A phenylalanine on a surface loop of the bacterial outer membrane lipoprotein Blc stands out at this binding site, where both helix 1 and helix 2 of a 69-residue minibinder rest against its ring. All the complexes described here are computer models, and the binding outcomes drawn from them are predictions rather than measurements.

Target sequence: MRFLLAVVAAFLLSACSSPTPPEGVKVVQNFDVQRYLGKWYEIARFDHRFESGLEQVTTTYSLRDDGGLNVINRGYNPDRGMWQQSMGEAYFTGNPRTAALKVSFFGPFYGGYNVIALDDNYRYALVCGPDRDYLWILSRTPSLPAKVKQQMLEIASRQGFAVEKLLWIKHAP

Starting binder sequence: QELYRFFSDYSKEANEAMRLLRRAEKTGSATFTSRQREIIKDLYYYLKFAGGDDEEAQELMKLIERLLR

Predicted structure:
Amino acid sequence: MRFLLAVVAAFLLSACSSPTPPEGVKVVQNFDVQRYLGKWYEIARFDHRFESGLEQVTTTYSLRDDGGLNVINRGYNPDRGMWQQSMGEAYFTGNPRTAALKVSFFGPFYGGYNVIALDDNYRYALVCGPDRDYLWILSRTPSLPAKVKQQMLEIASRQGFAVEKLLWIKHAP
Amino acid sequence: QELYRFFSDYSKEANEAMRLLRRAEKTGSATFTSRQREIIKDLYYYLKFAGGDDEEAQELMKLIERLLR
């Protein structure tokens, strides 16, 4: 391998732009990443191939030395009778007190990760991806109180998300 | 408890998909096994999530669409 790739990579880094939140969504401000770390249960999702069929899905965040996050996703695949795990990394796209991040599980390709609702105790989160085809509801517990569910759906619907598409994820009691 | 279909460390499958696409582009040949087609599809849907407006990602997605039709 010649050093030509290093020069090209340097040019690409200077020309690359991070994903941005979907137009018109409200990204959480005054975000404290330390309080966001640890395990979250995926209560609901818009379904996509990269996690299709998975149940009991969790994502776990820890802090990296470079200011980014380690991401560990786990899910149970009932068709294969086995657990699956993936590891990725996430970085803030701007001010770390604004909950707009980018996440990658492969190569230089990062998808948007934007927290658009979060309660004061960091127990429940509504997250959107790079556009309105990507939405998640996360909880510190494997279930979501009915009132919180109603609030999250209203926030998402008001911001143009087709909440009827949400798949609700089963978790073991 | 094993590996997710999408690997966080530039997995062998994703890199294999990239090599298959580059070869098909150079040769004009698009013969793939069932397994090869599945890992190329995995890459396609990952790029749909993570490619954004990246020109290389968009070119790869268009290439995949042509090859898997």
């Amino acid at each position: 391998m010649r050093f030509l790739l290093a020069v090209v990579a340097a040019f690409l880094l200077s020309a690359c732009s991070s994903p941005t939140p979907p137009e018109g969504v409200k990204v959480v401000q005054n975000f404290d990443v330390q309080r966001y770390l640890g395990k979250w249960y995926e209560i609901a999702r818009f379904d996509h191939r990269f996690e299709s069929g998975l149940e009991q899905v969790t994502t776990t965040y820890s802090l990296r030395d470079d200011g980014g996050l380690n991401v560990i996703n786990r899910g149970y695949n009932p068709d294969r009778g086995m657990w699956q795990q993936s590891m990725g990394e996430a970085y803030f796209t701007g001010n770390p007190r604004t909950a707009a991040l980018k996440v990658s599980f492969f190569g230089p390709f990062y998808g948007g990760y934007n927290v658009i609702a979060l309660d004061d105790n960091y127990r429940y989160a509504l997250v959107c991806g790079p556009d309105r085809d990507y939405l998640w509801i996360l909880s510190r517990t494997p279930s979501l109180p009915a009132k919180v569910k109603q609030q999250m759906l209203e926030i998402a619907s008001r911001q143009g998300f087709a909440v009827e598409k949400l798949l609700w994820i089963k978790h073991a009691p | 408890q094993e590996l997710y279909r999408f690997f966080s460390d530039y997995s062998k499958e994703a890199n294999e998909a990239m090599r298959l696409l580059r070869r098909a582009e150079k040769t004009g040949s698009a013969t793939f096994t069932s397994r090869q087609r599945e890992i190329i599809k995995d890459l396609y849907y990952y790029l749909k999530f993570a490619g954004g407006d990246d020109e290389e990602a968009q070119e790869l997605m268009k290439l995949i669409e042509r090859l898997l039709r």

That phenylalanine is the target's Phe106. Nearby, the target's Phe109 meets binder helices 2 and 3, while its Arg49 lies among charged and aromatic side chains of helix 2. Every edit is to the binder, and each trial builds on the running best, initially the starting design.

Trial 1 changes Leu3 to Phe, Tyr10 to Gly and Leu47 to Lys. Leu3, in the N-terminal loop, grazes the target's Gln85, while Tyr10 in helix 1 rests on its Phe106 and Leu47 in helix 2 on its Phe109. So edited, the binder is predicted to bind far less readily, and the edits are dropped. No reliable pose emerges. Removing a ring and placing a charge beside the target's phenylalanines could both be costly, but the effects are not separated.

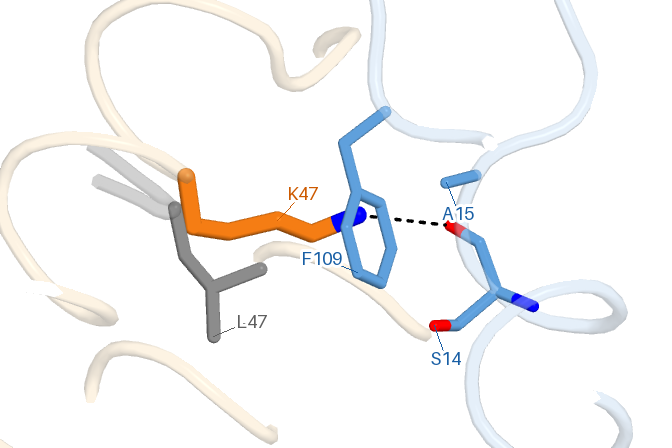
Leu47 to Lys near the target's Ser14, Ala15 and Phe109, with the old side chain gray, the new one orange and target residues blue. Dashes in these pictures mark polar contacts in a single prediction; the description keeps to bonds found in a majority of the models.

Trial 2 changes Tyr4 to Ser, replacing a loop residue that leans on the target's Gln84. The edit strengthens predicted binding and enters the running best. Ser4 has no lasting contact, but the binder's Leu60 now reaches the target's Phe109. Losing the bulky ring may let the binder settle differently.

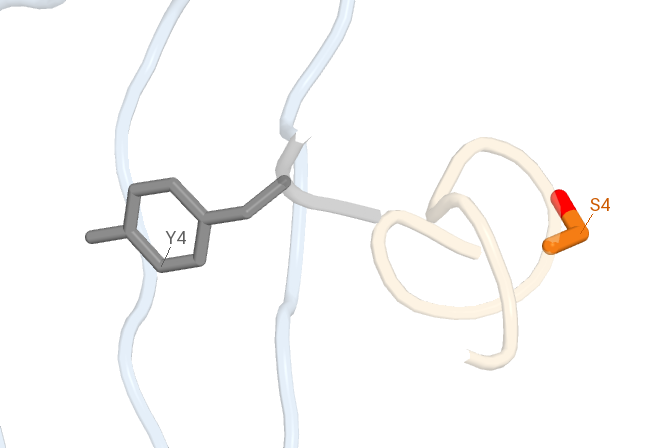
Tyr4 to Ser, with the old binder overlaid on the new pose and no target residue near enough to draw.

Trial 3 changes Gln1 to Met, Glu2 to Ala and Asp54 to Asn. The first two have no stable contact in the running best, and Asp54, in the loop before helix 3, lies against the target's Phe109. In short, binding is likely better, and all three are kept. The pose moves and Leu60 leaves Phe109, while Asn54 stays on it and positions 1 and 2 remain free. A neutral amide may suit that ring better than a carboxylate, though the contacts do not explain the gain.

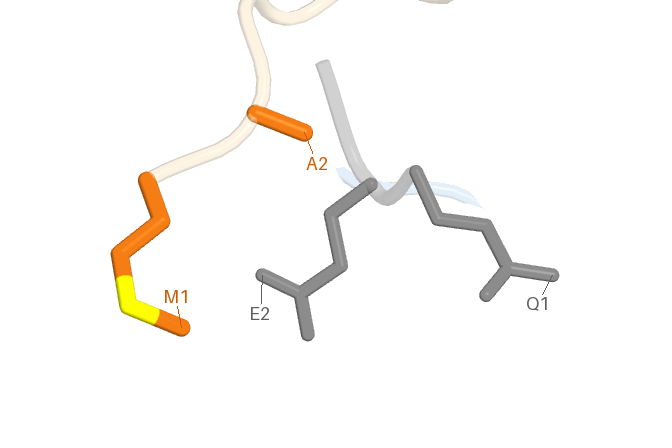
Gln1 to Met and Glu2 to Ala, with the old binder overlaid on the new pose and no target residue near enough to draw.

Trial 4 changes Phe6 to Ala, Asp42 to Glu and Asn54 to Gln. Phe6 has no regular partner, Asp42 forms a salt bridge with the target's Arg49, and Asn54 rests on its Phe109. The modelled binder now binds less readily, so the set is discarded. Glu42 keeps the bridge, but the binder's Glu38 loses a backbone hydrogen bond with Arg49, and Gln54 only brushes the target's Ser17, Pro108 and Phe109. The longer side chains may fit less neatly.

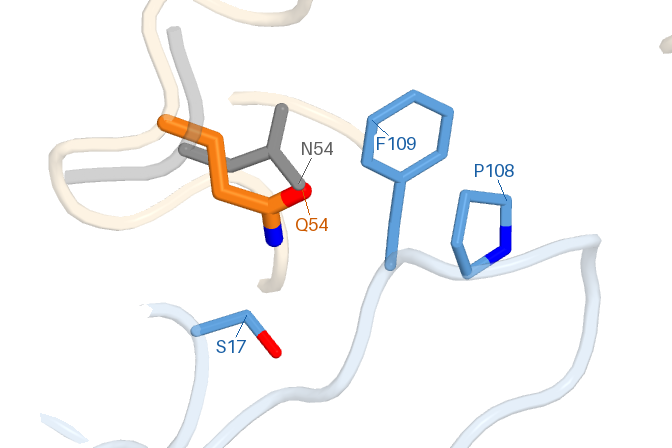
Asn54 to Gln beside the target's Ser17, Pro108 and Phe109.

Trial 5 changes Asp53 to Asn, at a loop position with no persistent target contact. The edit leaves predicted binding essentially unchanged and is not adopted. Asn53 finds no partner either, so the charge here appears to matter little.

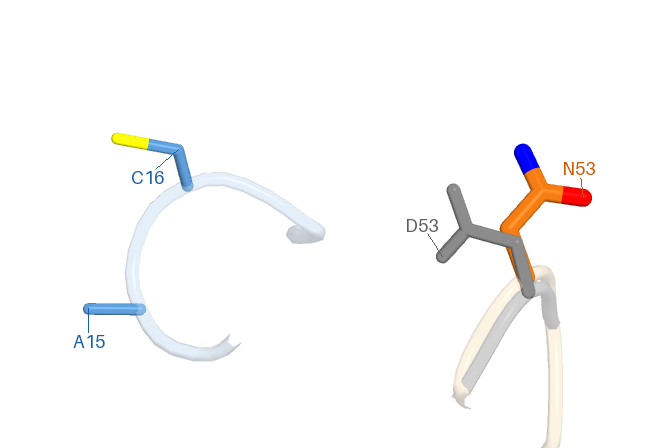
Asp53 to Asn near the target's Ala15 and Cys16.

Trial 6 changes Glu38 to Ser, Tyr45 to Trp and Lys48 to Ile, all in helix 2. Glu38 holds the target's Arg49 through a salt bridge and a backbone hydrogen bond, Tyr45 lies against the same arginine, and Lys48 skims the target's Tyr134. The likely result is much worse binding, and the running best stands. Ser38 still hydrogen-bonds to Arg49, and Trp45 and Ile48 keep their predecessors' partners. The missing salt bridge is a plausible cause, though it is not tested alone.

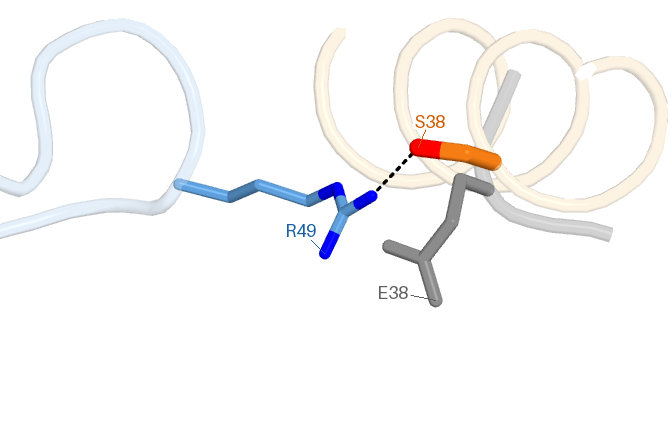
Glu38 to Ser beside the target's Arg49.

Trial 7 changes Asp9 to Asn, Lys26 to Arg and Lys41 to Glu. Only Lys41, in helix 2, is in steady contact, lying along the target's Arg49. With these edits the binder is expected to bind far less readily, and none is kept. Asn9 grazes the target's Gln85 and Arg26 stays unengaged. Glu41 gains a salt bridge to Arg49 as Glu38 loses its own, suggesting that the acids compete.

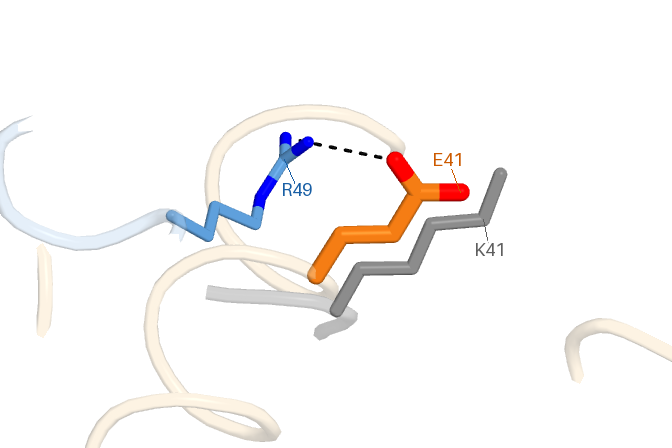
Lys41 to Glu beside the target's Arg49.

Trial 8 changes Tyr46 to Phe, Phe49 to Met and Ala50 to Met in helix 2. Tyr46 rests on the target's Phe105 and Phe106 and hydrogen-bonds to its Ser104 and the backbone of Phe105, Phe106 and Phe109. Phe49 sits among the target's Phe50, Val103, Gly111, Pro130 and Tyr134, while Ala50 touches Phe109 and Tyr110, pairing backbones with the latter. The edits greatly weaken predicted binding and are set aside. The model yields no dependable pose. Loss of the hydroxyl, loss of the ring at 49 and crowding at 50 could each contribute.

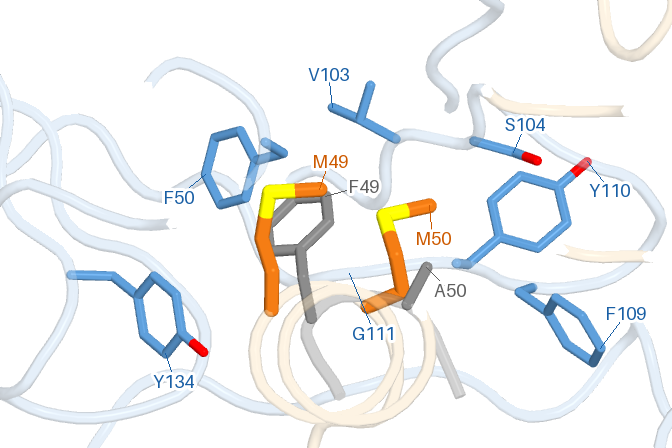
Phe49 to Met and Ala50 to Met among the target's Phe50, Val103, Phe109, Tyr110 and Tyr134.

Trial 9 changes Leu3 to Phe, Asn15 to Ala and Ala57 to Gly. Leu3 has no settled contact, Asn15 in helix 1 touches the target's Phe106, and Ala57 in helix 3 touches its Phe109. In brief, binding is likely better, and this becomes the running best. Phe3 nestles among the target's Glu51, Leu54, Asn73, Arg74, Gly75, Gln84 and Gln85, with a backbone hydrogen bond to its Phe50. Ala15 and Gly57 only graze their partners, while the binder's Asp53 reaches the target's Ser18 and Pro19, and Phe49 gains a backbone hydrogen bond with Tyr134. Anchoring of the loop by Phe3 is an attractive but unisolated explanation, and it hints that the other edits caused the loss in trial 1.

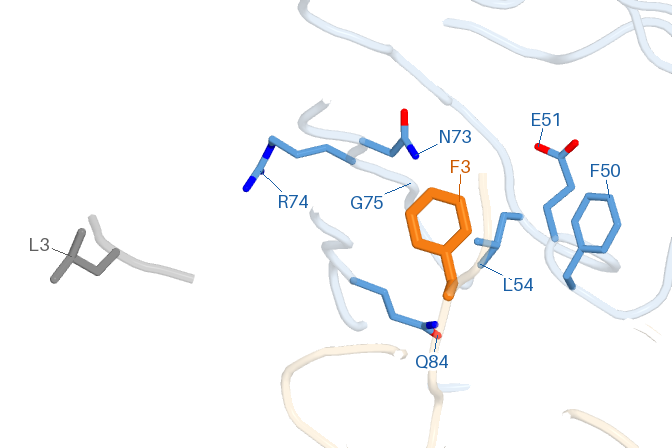
Leu3 to Phe among the target's Phe50, Glu51, Leu54, Asn73, Arg74, Gly75 and Gln84, with the old binder overlaid on the new pose.

Trial 10 changes Phe3 to Tyr, Phe49 to Met and Ala50 to Leu. Phe3 occupies its new niche, Phe49 the patch around the target's Val103, and Ala50 the spot beside Phe109 and Tyr110. The binder is now predicted to bind far less readily, and the edits are abandoned. In a displaced pose, Tyr3 has no stable contact, Met49 retains only the target's Phe50 and Tyr134, and Leu50 touches Phe109, Tyr110 and Gly111 without the backbone bond. Both the niche and the space at 50 may be too tight for additions.

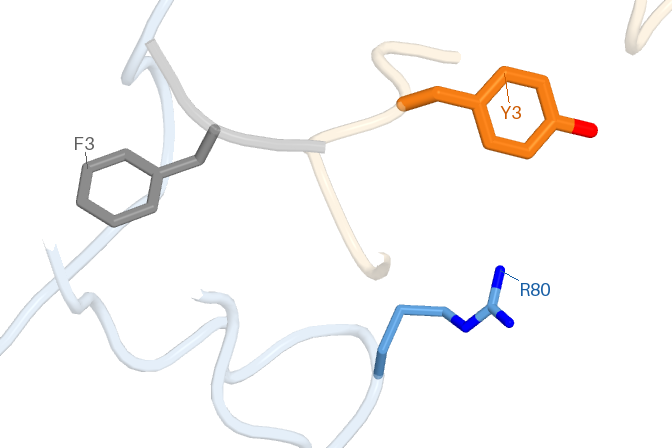
Phe3 to Tyr near the target's Arg80, with the old binder overlaid on the new pose.

Trial 11 changes Asp9 to Phe, Leu43 to Asp and Glu56 to Asp. Asp9 now hydrogen-bonds to the backbone of the target's Met87, Leu43 brushes its Phe106, and Glu56 lies on its Phe109. The edits sharply weaken computed binding and are not retained. The pose changes, Phe9 and Asp43 make no lasting contact, and Asp56 hardly reaches Phe109. A phenyl ring cannot replace the hydrogen bond, and a charge at 43 may unsettle nonpolar packing.

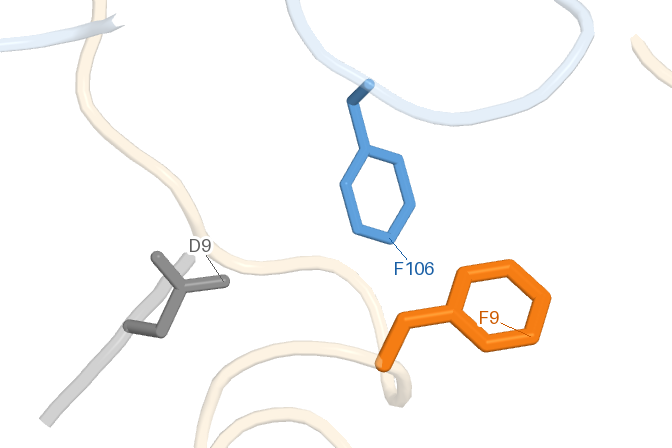
Asp9 to Phe near the target's Phe106, with the old binder overlaid on the new pose.

Trial 12 revisits Asp53 to Asn, now that Asp53 lies against the target's Ser18 and Pro19. The likely outcome is no real change, so Asp53 stays. Asn53 keeps both contacts and adds a backbone hydrogen bond with the target's Ser17, which apparently brings little net benefit.

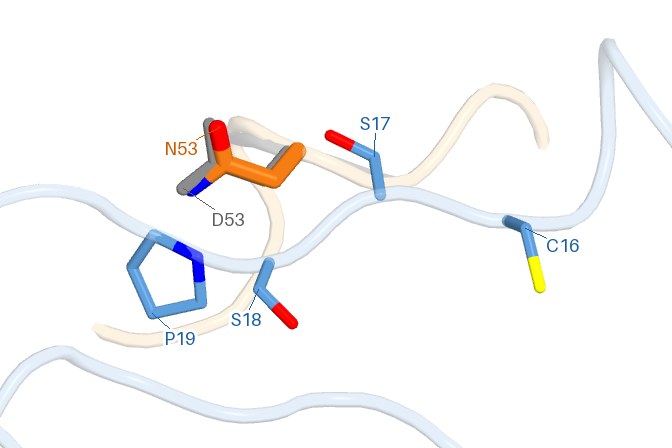
Asp53 to Asn beside the target's Cys16, Ser17, Ser18 and Pro19.

Trial 13 changes Asp9 to Glu, Tyr45 to Phe and Lys48 to Glu. Their original partners on the target are the Met87 backbone, Arg49 and, lightly, Tyr134. This binder is expected to bind less readily and is passed over. Phe45 and Glu48 keep the same neighbours, but Glu9 loses the hydrogen bond and the binder's Phe3 loses its backbone pairing with the target's Phe50. The shorter aspartate may help position the loop.

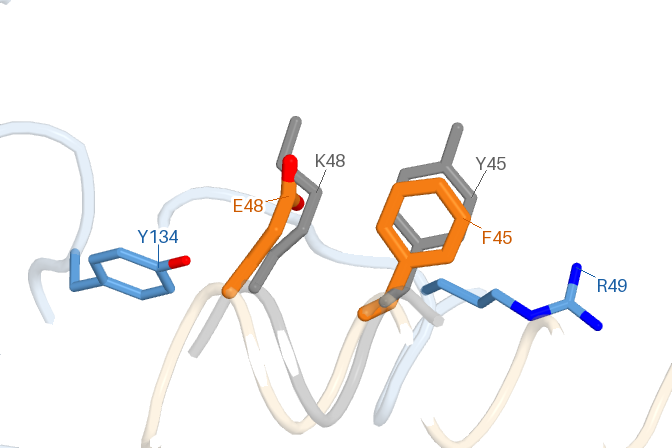
Tyr45 to Phe and Lys48 to Glu beside the target's Arg49 and Tyr134.

Trial 14 changes Phe3 to Trp, Lys41 to Leu and Phe49 to Ile. The phenylalanines fill their respective niches, and Lys41 flanks the target's Arg49. The edits weaken predicted binding, leaving the running best intact. The binder moves, with Trp3 touching only the target's Arg74 and Leu41 still against Arg49. Ile49 reaches the target's Trp136 but gives up Val103 and Gly111. Both niches seem better matched to a plain phenyl ring.

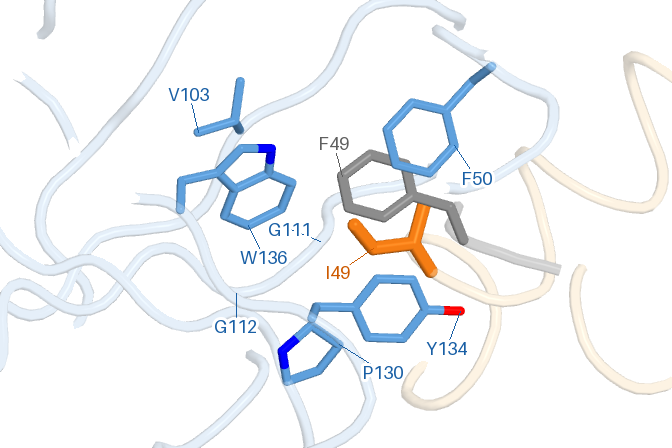
Phe49 to Ile among the target's Phe50, Val103, Gly111, Pro130, Tyr134 and Trp136.

Trial 15 changes Lys41 to Glu alone, again beside the target's Arg49. In short, binding is likely worse, and Lys41 is retained. Glu41 forms a salt bridge to Arg49, but the N-terminal loop rearranges and the binder's Phe3 loses its backbone bond to the target's Phe50. With Glu38 and Asp42 already serving that arginine, another acid may add more repulsion within the helix than attraction across the interface.

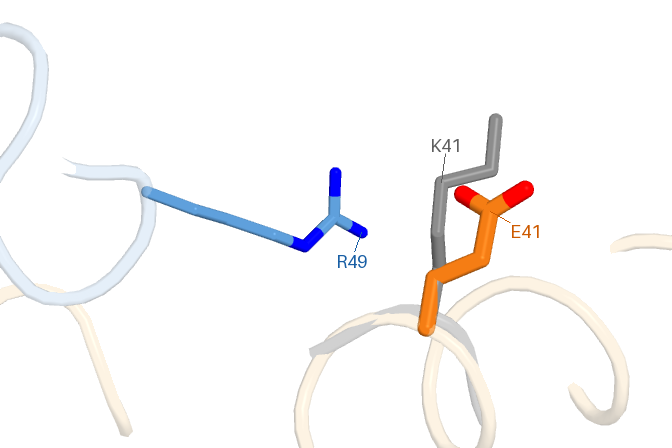
Lys41 to Glu next to the target's Arg49.

The overall best is the design from trial 9, which has a confidently modelled interface and is predicted to bind far better than the start. It carries Gln1 to Met, Glu2 to Ala, Leu3 to Phe, Tyr4 to Ser, Asn15 to Ala, Asp54 to Asn and Ala57 to Gly.

Final binder sequence: MAFSRFFSDYSKEAAEAMRLLRRAEKTGSATFTSRQREIIKDLYYYLKFAGGDNEEGQELMKLIERLLR

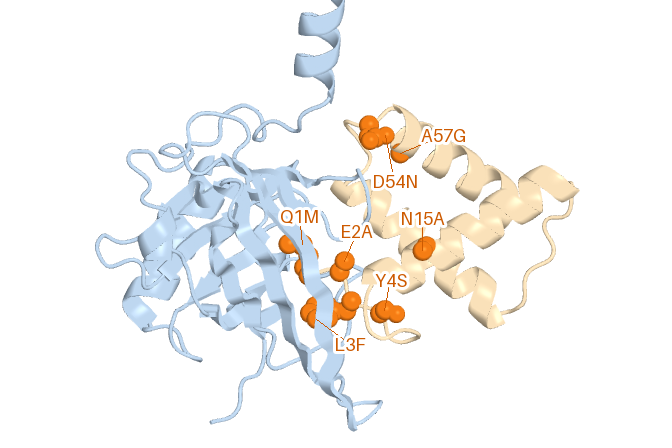
The whole final complex, with the target pale blue, the binder pale orange and side chains that differ from the start as orange spheres.

For this target, the predictions favor largely nonpolar cover for its exposed rings: binder Tyr10, Ala14 and Met18 on Phe106, and Leu47 and Leu60 on Phe109. Helix 2 carries the centre of the interface, with a hydrogen-bonding tyrosine at 46, a phenylalanine at 49 and a small residue at 50. The target's Arg49 is best served by Glu38 and Asp42, flanked by Lys41 and Tyr45. In the N-terminal loop, the models prefer phenylalanine at 3, a small serine at 4 and aspartate at 9, with Met1 lying against the target's Phe50, Phe105 and Trp136. Position 53 accepts Asp or Asn, while Asn suits 54.

The predictions argue against an extra acid at 41, bulkier rings at 3, aliphatic replacements at 49, large residues at 50, and charges at 43 or 47. Only positions 4, 41 and 53 are tested singly, so the other preferences are inferences from contacts and combined edits.